# Side-chain substitutions in a nanobody modelled against a Corynebacterium dehydrogenase

The target was the NAD-binding domain protein of a Corynebacterium 3-hydroxyacyl-CoA dehydrogenase, with the sequence: MASSTSAILPSRIAEGNPAADRIVIGHPFTPPALMPVLEVVPGPATSPETVDRALEVYAELGFEPSALKKEIPGFVGNRIQKVIMWEAISLVQQGVIDAKDLDTIVRNSLGLRYAATGPFESNRLGGGPDGIKSIIEHIAGAWDTELVAGVPDMSDLDEVYAQVDAAYGNDEATFEAGTQRRNALLRGFLDVRETH

The binder was a nanobody (VHH) of 119 residues, with the starting sequence: QVQLVESGGGLVQAGGSLRLSCAASGYISDDYIFGWYRQAPGKERELVAGINLARGGTYYADSVKGRFTISRDNAKNTVYLQMNSLKPEDTAVYYCAAALLSKLSDPYWGQGTQVTVSS

Structure prediction before any mutation:
């Protein structure tokens, strides 16, 4: 999974050394006009002052920036996205569920919840008043023995492609309709979130 | 593909005002960020003001807050920098920059317009 590279507009205004200590990556998410997050990613030489300045500028420009402490391939969002997609492909290949039904489960369960609370807050709340340690200790025993993540066969994706095409189309008309529906829902979620 | 042309620079007395314009060739969609940068002799280029067309936020450097205002004219594909209460320290070449939200590291730059504030 390729990662973004080099220099961001706000990082060039940071006071200080003109060298690599002023380079930081701002990584947006699709659709970038609607998705508020910007991953602010330092390189190995980037100064903390450059990161703090980038966070300030991007926040004032209306993003919800979040700084990584260090660079990693795929940063944070894409790595989590890959893990989810990796498991989804594996479940379809194993014949556990079809692609459209998997999307129905995801968008009406954890996907909806993650629009309100991230994975750590979700588990903090799932543990009740006793906190996140309570729920993690109750479920950790099963994670390595019963909930072993699947490994998809990335050389054999034709059936996955066929199911996705059947469910959502693969032409411009269906792309446009899907895009409009997604953007309308995202806009609605973001509007509600601003009042809470 | 997008070309930016700045105008409105010039010579002005301290305490005066100027309005810089940044005209873009082609369509400016809501998925752009625009910035006004300046570079004084012997100094590095610095971001003075920015506007996020998608989310509506604005940014101002501390040295210009309260004196400068960035705005856009949707009908004319133009971004403005209104500069009031100008000081000799504001003397610089001012550049307009624009970046797609999907390509924040690959901005388009204008050629620059000189602003000179005499004491």
């Amino acid at each position: 999974m390729a990662s973004s590279t080099s220099a961001i507009l706000p990082s060039r205004i940071a006071e200080g050394n003109p060298a690599a200590d002023r380079i930081v990556i701002g990584h947006p998410f699709t659709p970038p006009a609607l998705m508020p997050v910007l991953e602010v990613v330092p390189g190995p030489a980037t100064s903390p002052e450059t990161v703090d300045r980038a966070l300030e500028v991007y926040a004032e420009l209306g993003f919800e920036p979040s700084a990584l402490k260090k660079e990693i391939p795929g940063f944070v969002g894409n790595r989590i996205q890959k893990v989810i997609m990796w498991e989804a492909i594996s479940l379809v290949q194993q014949g556990v569920i079809d692609a459209k039904d998997l999307d129905t489960i995801v968008r009406n369960s954890l996907g909806l919840r993650y629009a309100a609370t991230g994975p750590f807050e979700s588990n903090r709340l799932g543990g009740g008043p006793d906190g996140i340690k309570s729920i993690i200790e109750h479920i950790a025993g099963a994670w390595d023995t019963e909930l072993v993540a699947g490994v998809p066969d990335m050389s054999d994706l034709d059936e996955v492609y066929a199911q996705v095409d059947a469910a959502y189309g693969n032409d411009e008309a269906t792309f446009e309709a899907g895009t409009q529906r997604r953007n309308a829902l995202l806009r609605g979620f973001l509007d509600v979130r601003e009042t809470h | 593909q997008v070309q930016l042309v700045e105008s409105g620079g010039g010579l002005v007395q301290a305490g005066g005002s100027l309005r810089l314009s940044c005209a873009a060739s082609g369509y400016i969609s809501d998925d752009y960020i625009f910035g006004w940068y300046r570079q004084a002799p012997g100094k590095e280029r610095e971001l003075v003001a920015g506007i996020n067309l998608a989310r509506g936020g604005t940014y101002y450097a501390d040295s210009v807050k309260g004196r400068f205002t960035i705005s856009r004219d949707n009908a004319k594909n133009t971004v403005y920098l209104q500069m009031n209460s100008l000081k000799p320290e504001d003397t610089a070449v001012y550049y307009c920059a624009a970046a797609l939200l999907s390509k924040l590291s690959d901005p388009y730059w204008g050629q620059g317009t000189q602003v000179t504030v005499s004491s």

The site combined a helix of the target, carrying Arg53, Val57, Glu60 and Leu61, with loop residues including Pro32 to Pro36, Gly62 and Phe63. The nanobody's CDR2 lay along the helix and reached into the loops, while Ile33 in CDR1 and Leu101 in CDR3 both met target Phe63. Framework Glu44 formed a salt bridge with target Arg22. Numbering is sequential along each chain and follows no antibody scheme.

All complexes were modelled, so the structures and binding outcomes are predictions and were not measured. Each mutant was made from, and compared with, the best design at that point, termed the parent sequence.

## 1. Y59I

The Y59I substitution in CDR2 was predicted to weaken binding. Tyr59 had lain along the target helix against Arg53, Val57, Glu60 and Leu61, with a hydrogen bond to Arg53. Isoleucine retained only Glu60 and Leu61, and the nanobody shifted. The shorter side chain apparently covered less of the helix and had no polar group with which to compensate.

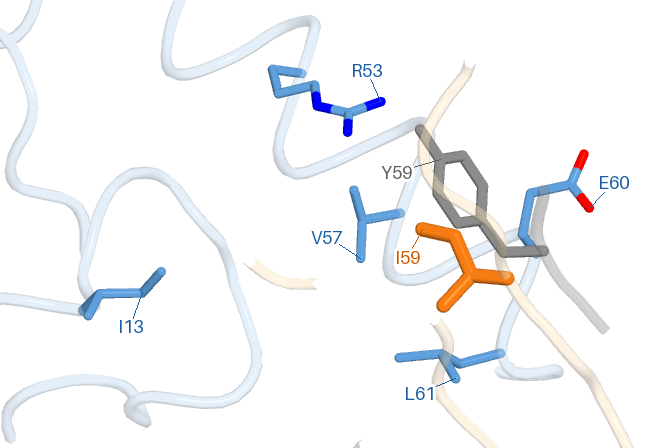
Y59I beside target Arg53, Val57, Glu60 and Leu61, with the old side chain in gray, the new one in orange and target residues in blue. The close-ups each come from a single predicted structure, whose polar contacts are dashed; the text counts only contacts that most of the models share.

## 2. R55E and G57A

With R55E and G57A together in CDR2, the modelled interface deteriorated. Arg55 had hydrogen-bonded to the backbone of target Leu34 and Gly62 and rested against Pro36, Gly62 and Phe63, whereas glutamate merely grazed Leu61 and Gly62. Ala57 gained contact with target Leu61, but the pose moved and binder Thr58 lost its backbone bond to Glu60. Glutamate cannot donate hydrogen bonds to carbonyls as arginine does, a plausible cause, although neither substitution was tested alone.

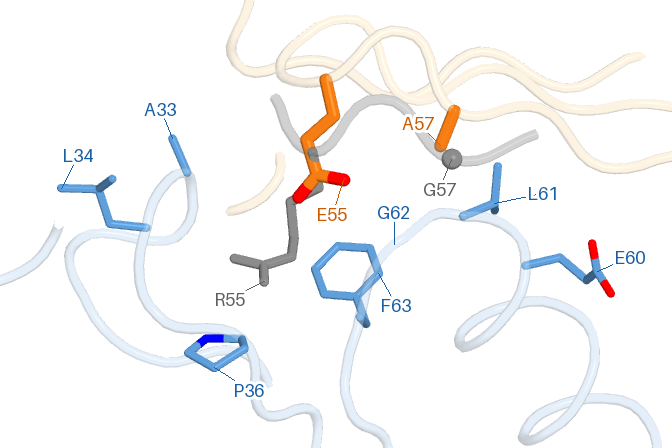
R55E and G57A near target Leu34, Pro36, Leu61, Gly62 and Phe63.

## 3. A54S

The A54S mutant ranked about level with the parent sequence. Serine at this CDR2 position sat against target Ala33 as alanine had, although binder Arg55 lost contact with Phe63. The added hydroxyl seemed small enough to be accommodated, but it found no hydrogen-bond partner on the target.

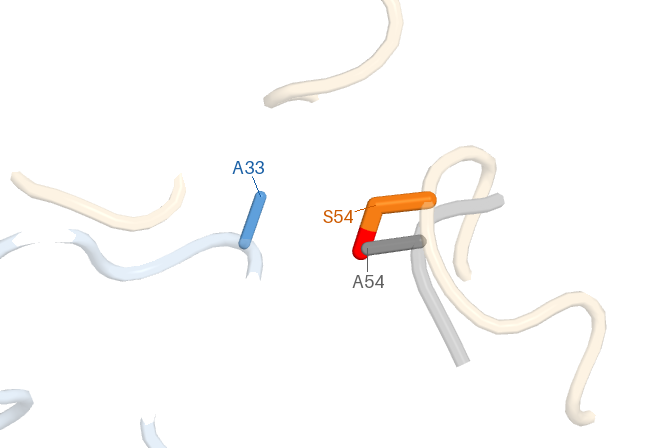
A54S next to target Ala33.

## 4. Y59T

Introducing Y59T left predicted binding essentially unchanged. Threonine gave up the tyrosine's interactions with target Arg53, but stayed against Val57, Glu60 and Leu61 and formed a hydrogen bond to Glu60. An aromatic ring was thus dispensable here. The contrast with isoleucine suggested that a short side chain could suffice if it also engaged the helix through a hydroxyl.

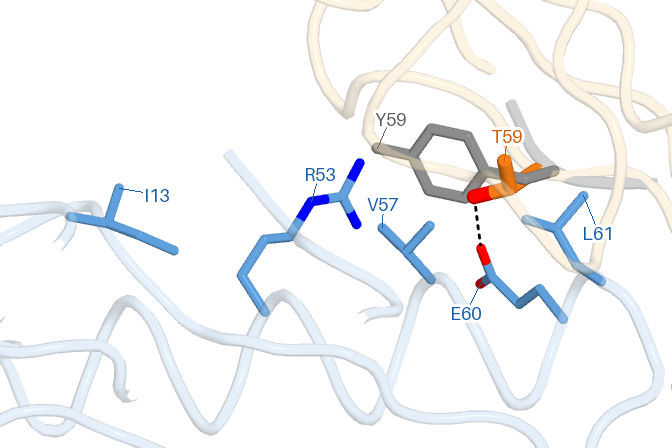
Y59T alongside target Arg53, Val57, Glu60 and Leu61.

## 5. T58V

The predicted effect of T58V, also in CDR2, was neutral. Thr58 had bonded to target Glu60 from backbone to backbone, and valine, which has nearly the same shape, preserved that bond. Binder Arg55 again lost contact with Phe63. Because the interaction at position 58 ran through the main chain, the hydroxyl probably contributed little.

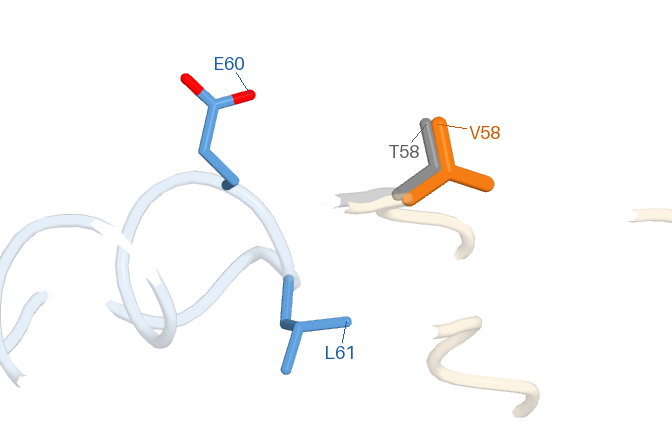
T58V beside target Glu60 and Leu61.

## 6. Y59R

The Y59R mutant was predicted to bind far more weakly. The model could not place the nanobody reliably, leaving no new contacts to compare with those of tyrosine along the helix. Arginine might have paired with target Glu60, but it would also have brought positive charge close to Arg53 and onto the nonpolar Val57 and Leu61, which may have outweighed any attraction.

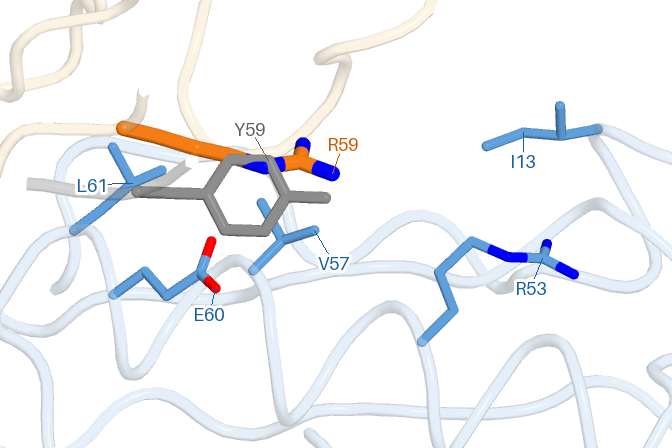
Position 59, the site of Y59R, with target Arg53, Val57, Glu60 and Leu61.

## 7. S102G

In CDR3, S102G made no appreciable difference to the ranking. Serine had only brushed target Pro28 and Pro32, and glycine had similarly faint contact with these and with Ser3. Binder Arg55 lost its contact with Phe63. The serine side chain appeared to supply little that its removal could take away.

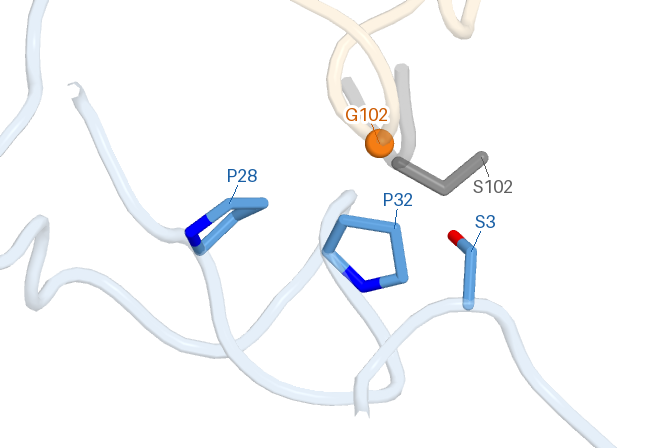
S102G near target Ser3, Pro28 and Pro32.

## 8. L101D

The L101D substitution in CDR3 had a strongly negative predicted effect. Leucine had nestled against target Pro32 and Phe63, whereas the aspartate mutant yielded no dependable arrangement of the two proteins. A short, charged side chain would have to shed water against these nonpolar rings without gaining a polar partner, a likely reason for the large penalty.

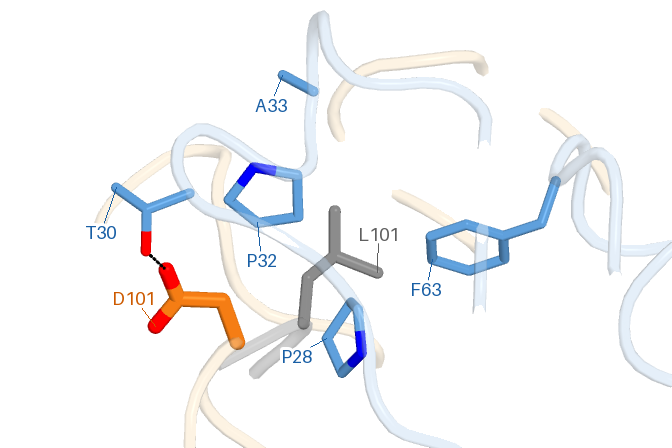
Position 101, the site of L101D, among target Pro28, Pro32, Ala33 and Phe63.

## 9. A54F and S105T

Combining A54F in CDR2 with S105T in CDR3 gave a mutant that ranked lower. Phe54 kept the contact with target Ala33 and extended to Leu34. Thr105 lay against target Arg12, whereas serine had skimmed Thr5 and Ser6. These additional contacts came with a shifted pose, so they may have reflected displacement more than a better fit. This mutant alone could not show which substitution was responsible.

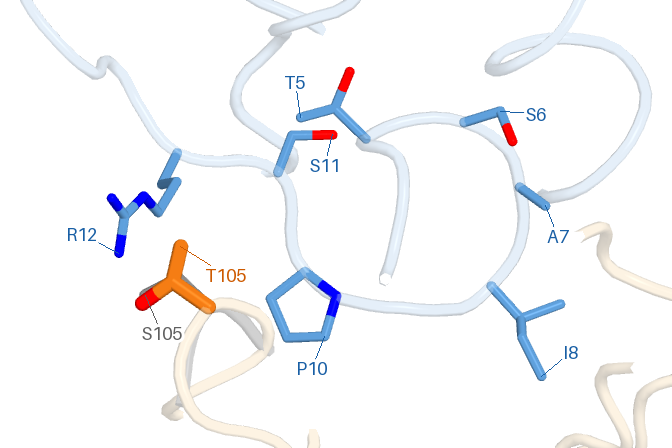
S105T with target Thr5, Ser6 and Arg12.

## 10. N52Y

With N52Y in CDR2, predicted binding stayed about the same. Asn52 had touched target Leu61 and hydrogen-bonded to its backbone. Tyrosine bonded instead to the backbone of Pro32 and lay against Leu61 and Phe63. As the pose adjusted, binder Leu101 gained target Pro28, while binder Arg55 lost its bond to Leu34 and its packing against Pro36 and Gly62. The gains and losses seemed to cancel.

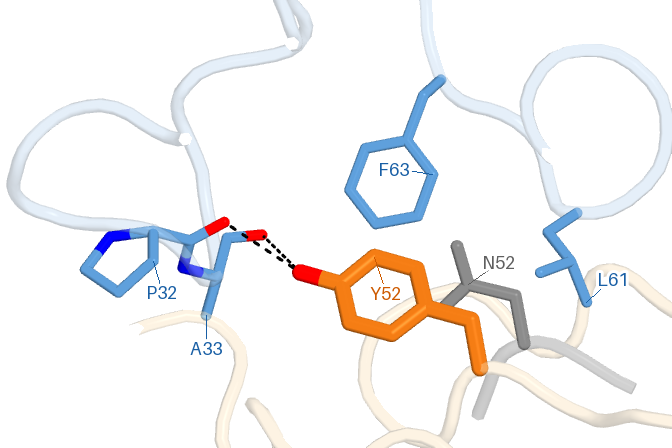
N52Y among target Pro32, Ala33, Leu61 and Phe63.

## 11. L101E

The modelled interface deteriorated with L101E. Glutamate still reached target Pro32 and Phe63, but CDR2 contacts changed: Ala54 left target Ala33, and Arg55 exchanged its Leu34 bond and Pro36 contact for bonds to the backbone of Pro32 and Met35. The extra methylene may have let glutamate preserve some nonpolar contact, explaining a milder penalty than with aspartate. Neither acid matched leucine on this surface.

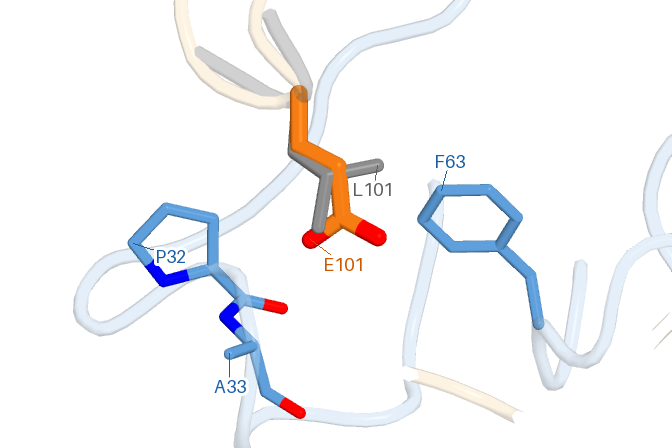
L101E against target Pro32, Ala33 and Phe63.

## 12. N52F and L104V

A mutant carrying N52F in CDR2 and L104V in CDR3 was predicted to bind more weakly. Phe52 touched target Phe63 but, unlike asparagine or tyrosine, could offer no side-chain hydrogen bond. Position 104 moved from target Leu38 to target Tyr58 as the pose shifted. Binder Leu101 gained Pro28, but Ile33 lost Phe63, and Arg55 lost Leu34 and Pro36. Either the missing polar group or the shorter CDR3 side chain could have contributed.

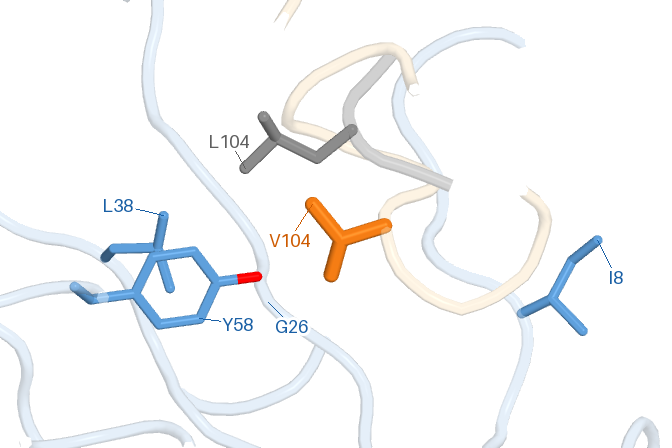
L104V with target Ile8, Leu38 and Tyr58.

## 13. N52Q

The N52Q mutant ranked alongside the parent sequence. Glutamine preserved the hydrogen bond to the backbone of target Leu61, while its packing moved from Leu61 to Phe63. Binder Ile33 and Arg55 both lost contact with Phe63, and Arg55 also lost its bond to Gly62. Together with N52Y, this suggested that position 52 tolerated different sizes when a bond to the target backbone remained.

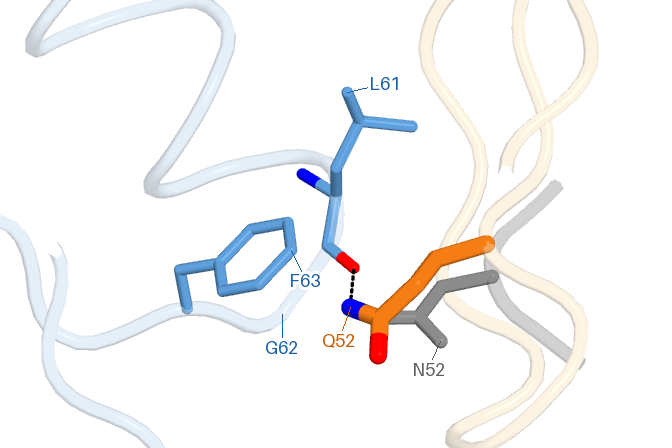
N52Q beside target Leu61, Gly62 and Phe63.

## 14. A54F

Tested alone, A54F had a negative predicted effect. The ring contacted only target Ala33, which alanine had already reached, and binder Arg55 lost Phe63. That loss had also occurred in neutral mutants, so the contacts did not explain the decline. Since serine was tolerated, bulk was the likelier problem, and it may also have accounted for the result with A54F and S105T together.

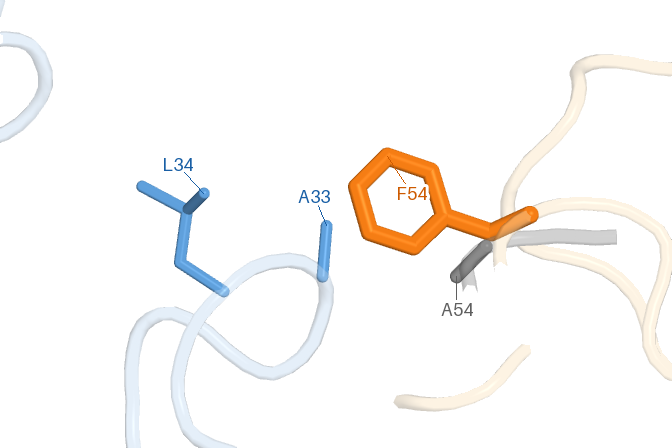
A54F next to target Ala33 and Leu34.

## 15. S105A

The S105A substitution left the modelled interface about as favorable as before. The serine's slight contact with target Thr5 and Ser6 disappeared, and alanine had no persistent partner. Binder Tyr59 also lost its hydrogen bond to Arg53. Neither interaction appeared essential, in agreement with the tolerance of threonine at position 59.

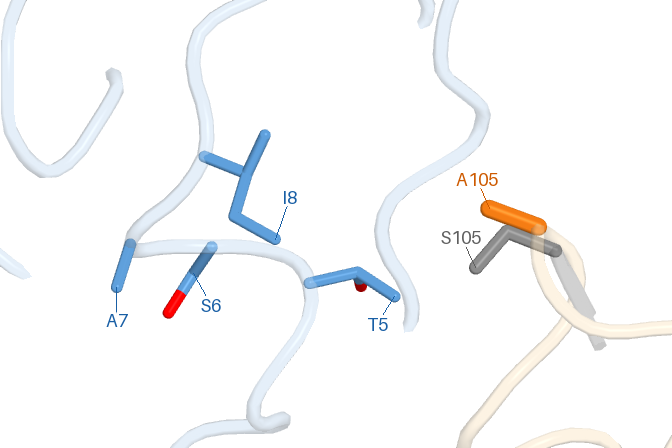
S105A near target Thr5 and Ser6.

## 16. R55M and G57L

When R55M was paired with G57L, the mutant ranked far lower. No credible pose emerged. Methionine kept much of arginine's length but lacked the group that had bonded to the backbone of target Leu34 and Gly62, while leucine added bulk where glycine had sat close to Glu60, Leu61 and Gly62. Lost hydrogen bonds and crowding were both plausible, and their effects could not be separated.

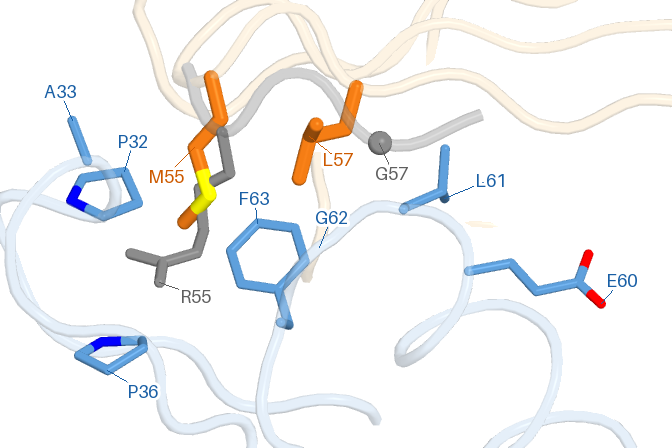
Positions 55 and 57, the sites of R55M and G57L, with target Pro36, Glu60, Leu61, Gly62 and Phe63.

## 17. A97S and L104R

The mutant with A97S and L104R, both in CDR3, was predicted to bind more tightly and became the new parent sequence. Position 97 made no lasting target contact before or after. Leu104 had rested on target Leu38, whereas arginine lay against Thr5 and Ser6 and hydrogen-bonded to Ser6. Binder Asp31 and Ala54 gained contact with target Pro32, and Arg55 bonded to its backbone. In exchange, Ala54 left Ala33, Arg55 lost its Leu34 bond, and Tyr59 lost its Arg53 bond.

A long polar side chain plausibly suited the target's hydroxyl-rich N-terminal segment, and closer engagement of Pro32 may also have helped. An indirect effect of Ser97 could not be excluded, and both substitutions were carried forward.

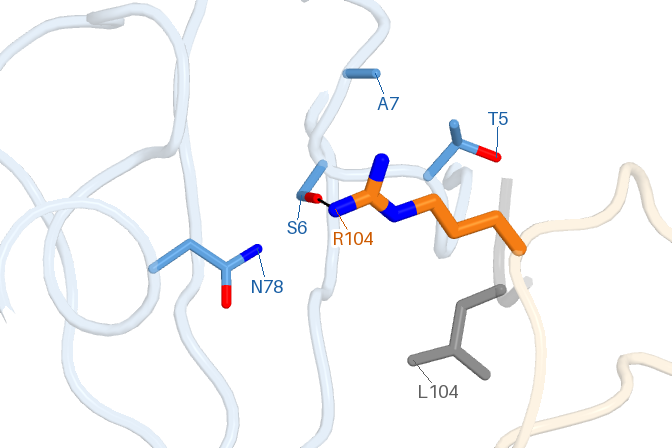
L104R near target Thr5 and Ser6, with the old binder laid onto the new pose.

## 18. S102T

Adding S102T to the new parent sequence improved the modelled interface, and the substitution was retained. Serine had only grazed target Thr30 in this background, whereas threonine settled against Pro32. The gain came despite lost hydrogen bonds from binder Arg104 to target Ser6 and from binder Ser105 to target Ser4. Threonine's methyl group probably supplied nonpolar contact with the proline ring that neither serine nor glycine could provide.

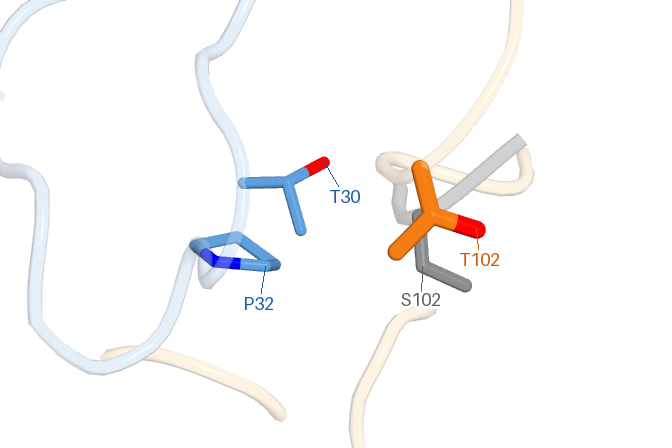
S102T beside target Thr30 and Pro32.

## The resulting design and the preferences of the site

The best design carried A97S, S102T and L104R. It ranked above the starting nanobody, and its interface was predicted with moderate confidence. Its sequence was: QVQLVESGGGLVQAGGSLRLSCAASGYISDDYIFGWYRQAPGKERELVAGINLARGGTYYADSVKGRFTISRDNAKNTVYLQMNSLKPEDTAVYYCSAALLTKRSDPYWGQGTQVTVSS

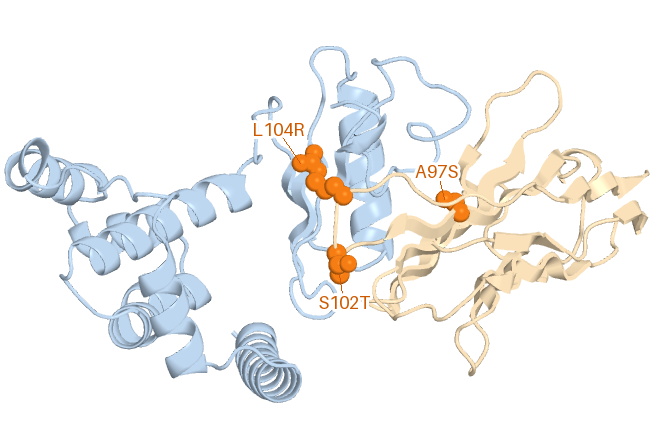
The whole final complex, with the target in pale blue, the binder in pale orange and the side chains that differ from the start as orange spheres.

The predictions favored close coverage of target Pro32 and Phe63. In the final model, binder Asp31, Ala54, Leu101 and Thr102 surrounded Pro32, while Ile33, Asn52, Arg55 and Leu101 met Phe63. This surface suited a hydrophobic residue at position 101, threonine at 102 and a small side chain at 54. Arginine at 104, beside target Thr5, was favored in combination with Ser97.

In CDR2, the predictions supported retaining Arg55, which finally bonded to the backbone of target Pro32, Ala33 and Gly62, together with Gly57, although these were only ever changed as a pair. Position 52 accepted side chains able to bond to the target backbone, and position 59 suited tyrosine or threonine along the helix. Positions 58 and 105 tolerated conservative changes, and the salt bridge from Glu44 to target Arg22 persisted but was never tested. The changes to avoid, according to the models, were acids at 101, arginine or isoleucine at 59, a bulky ring at 54, and replacing Arg55 while enlarging Gly57.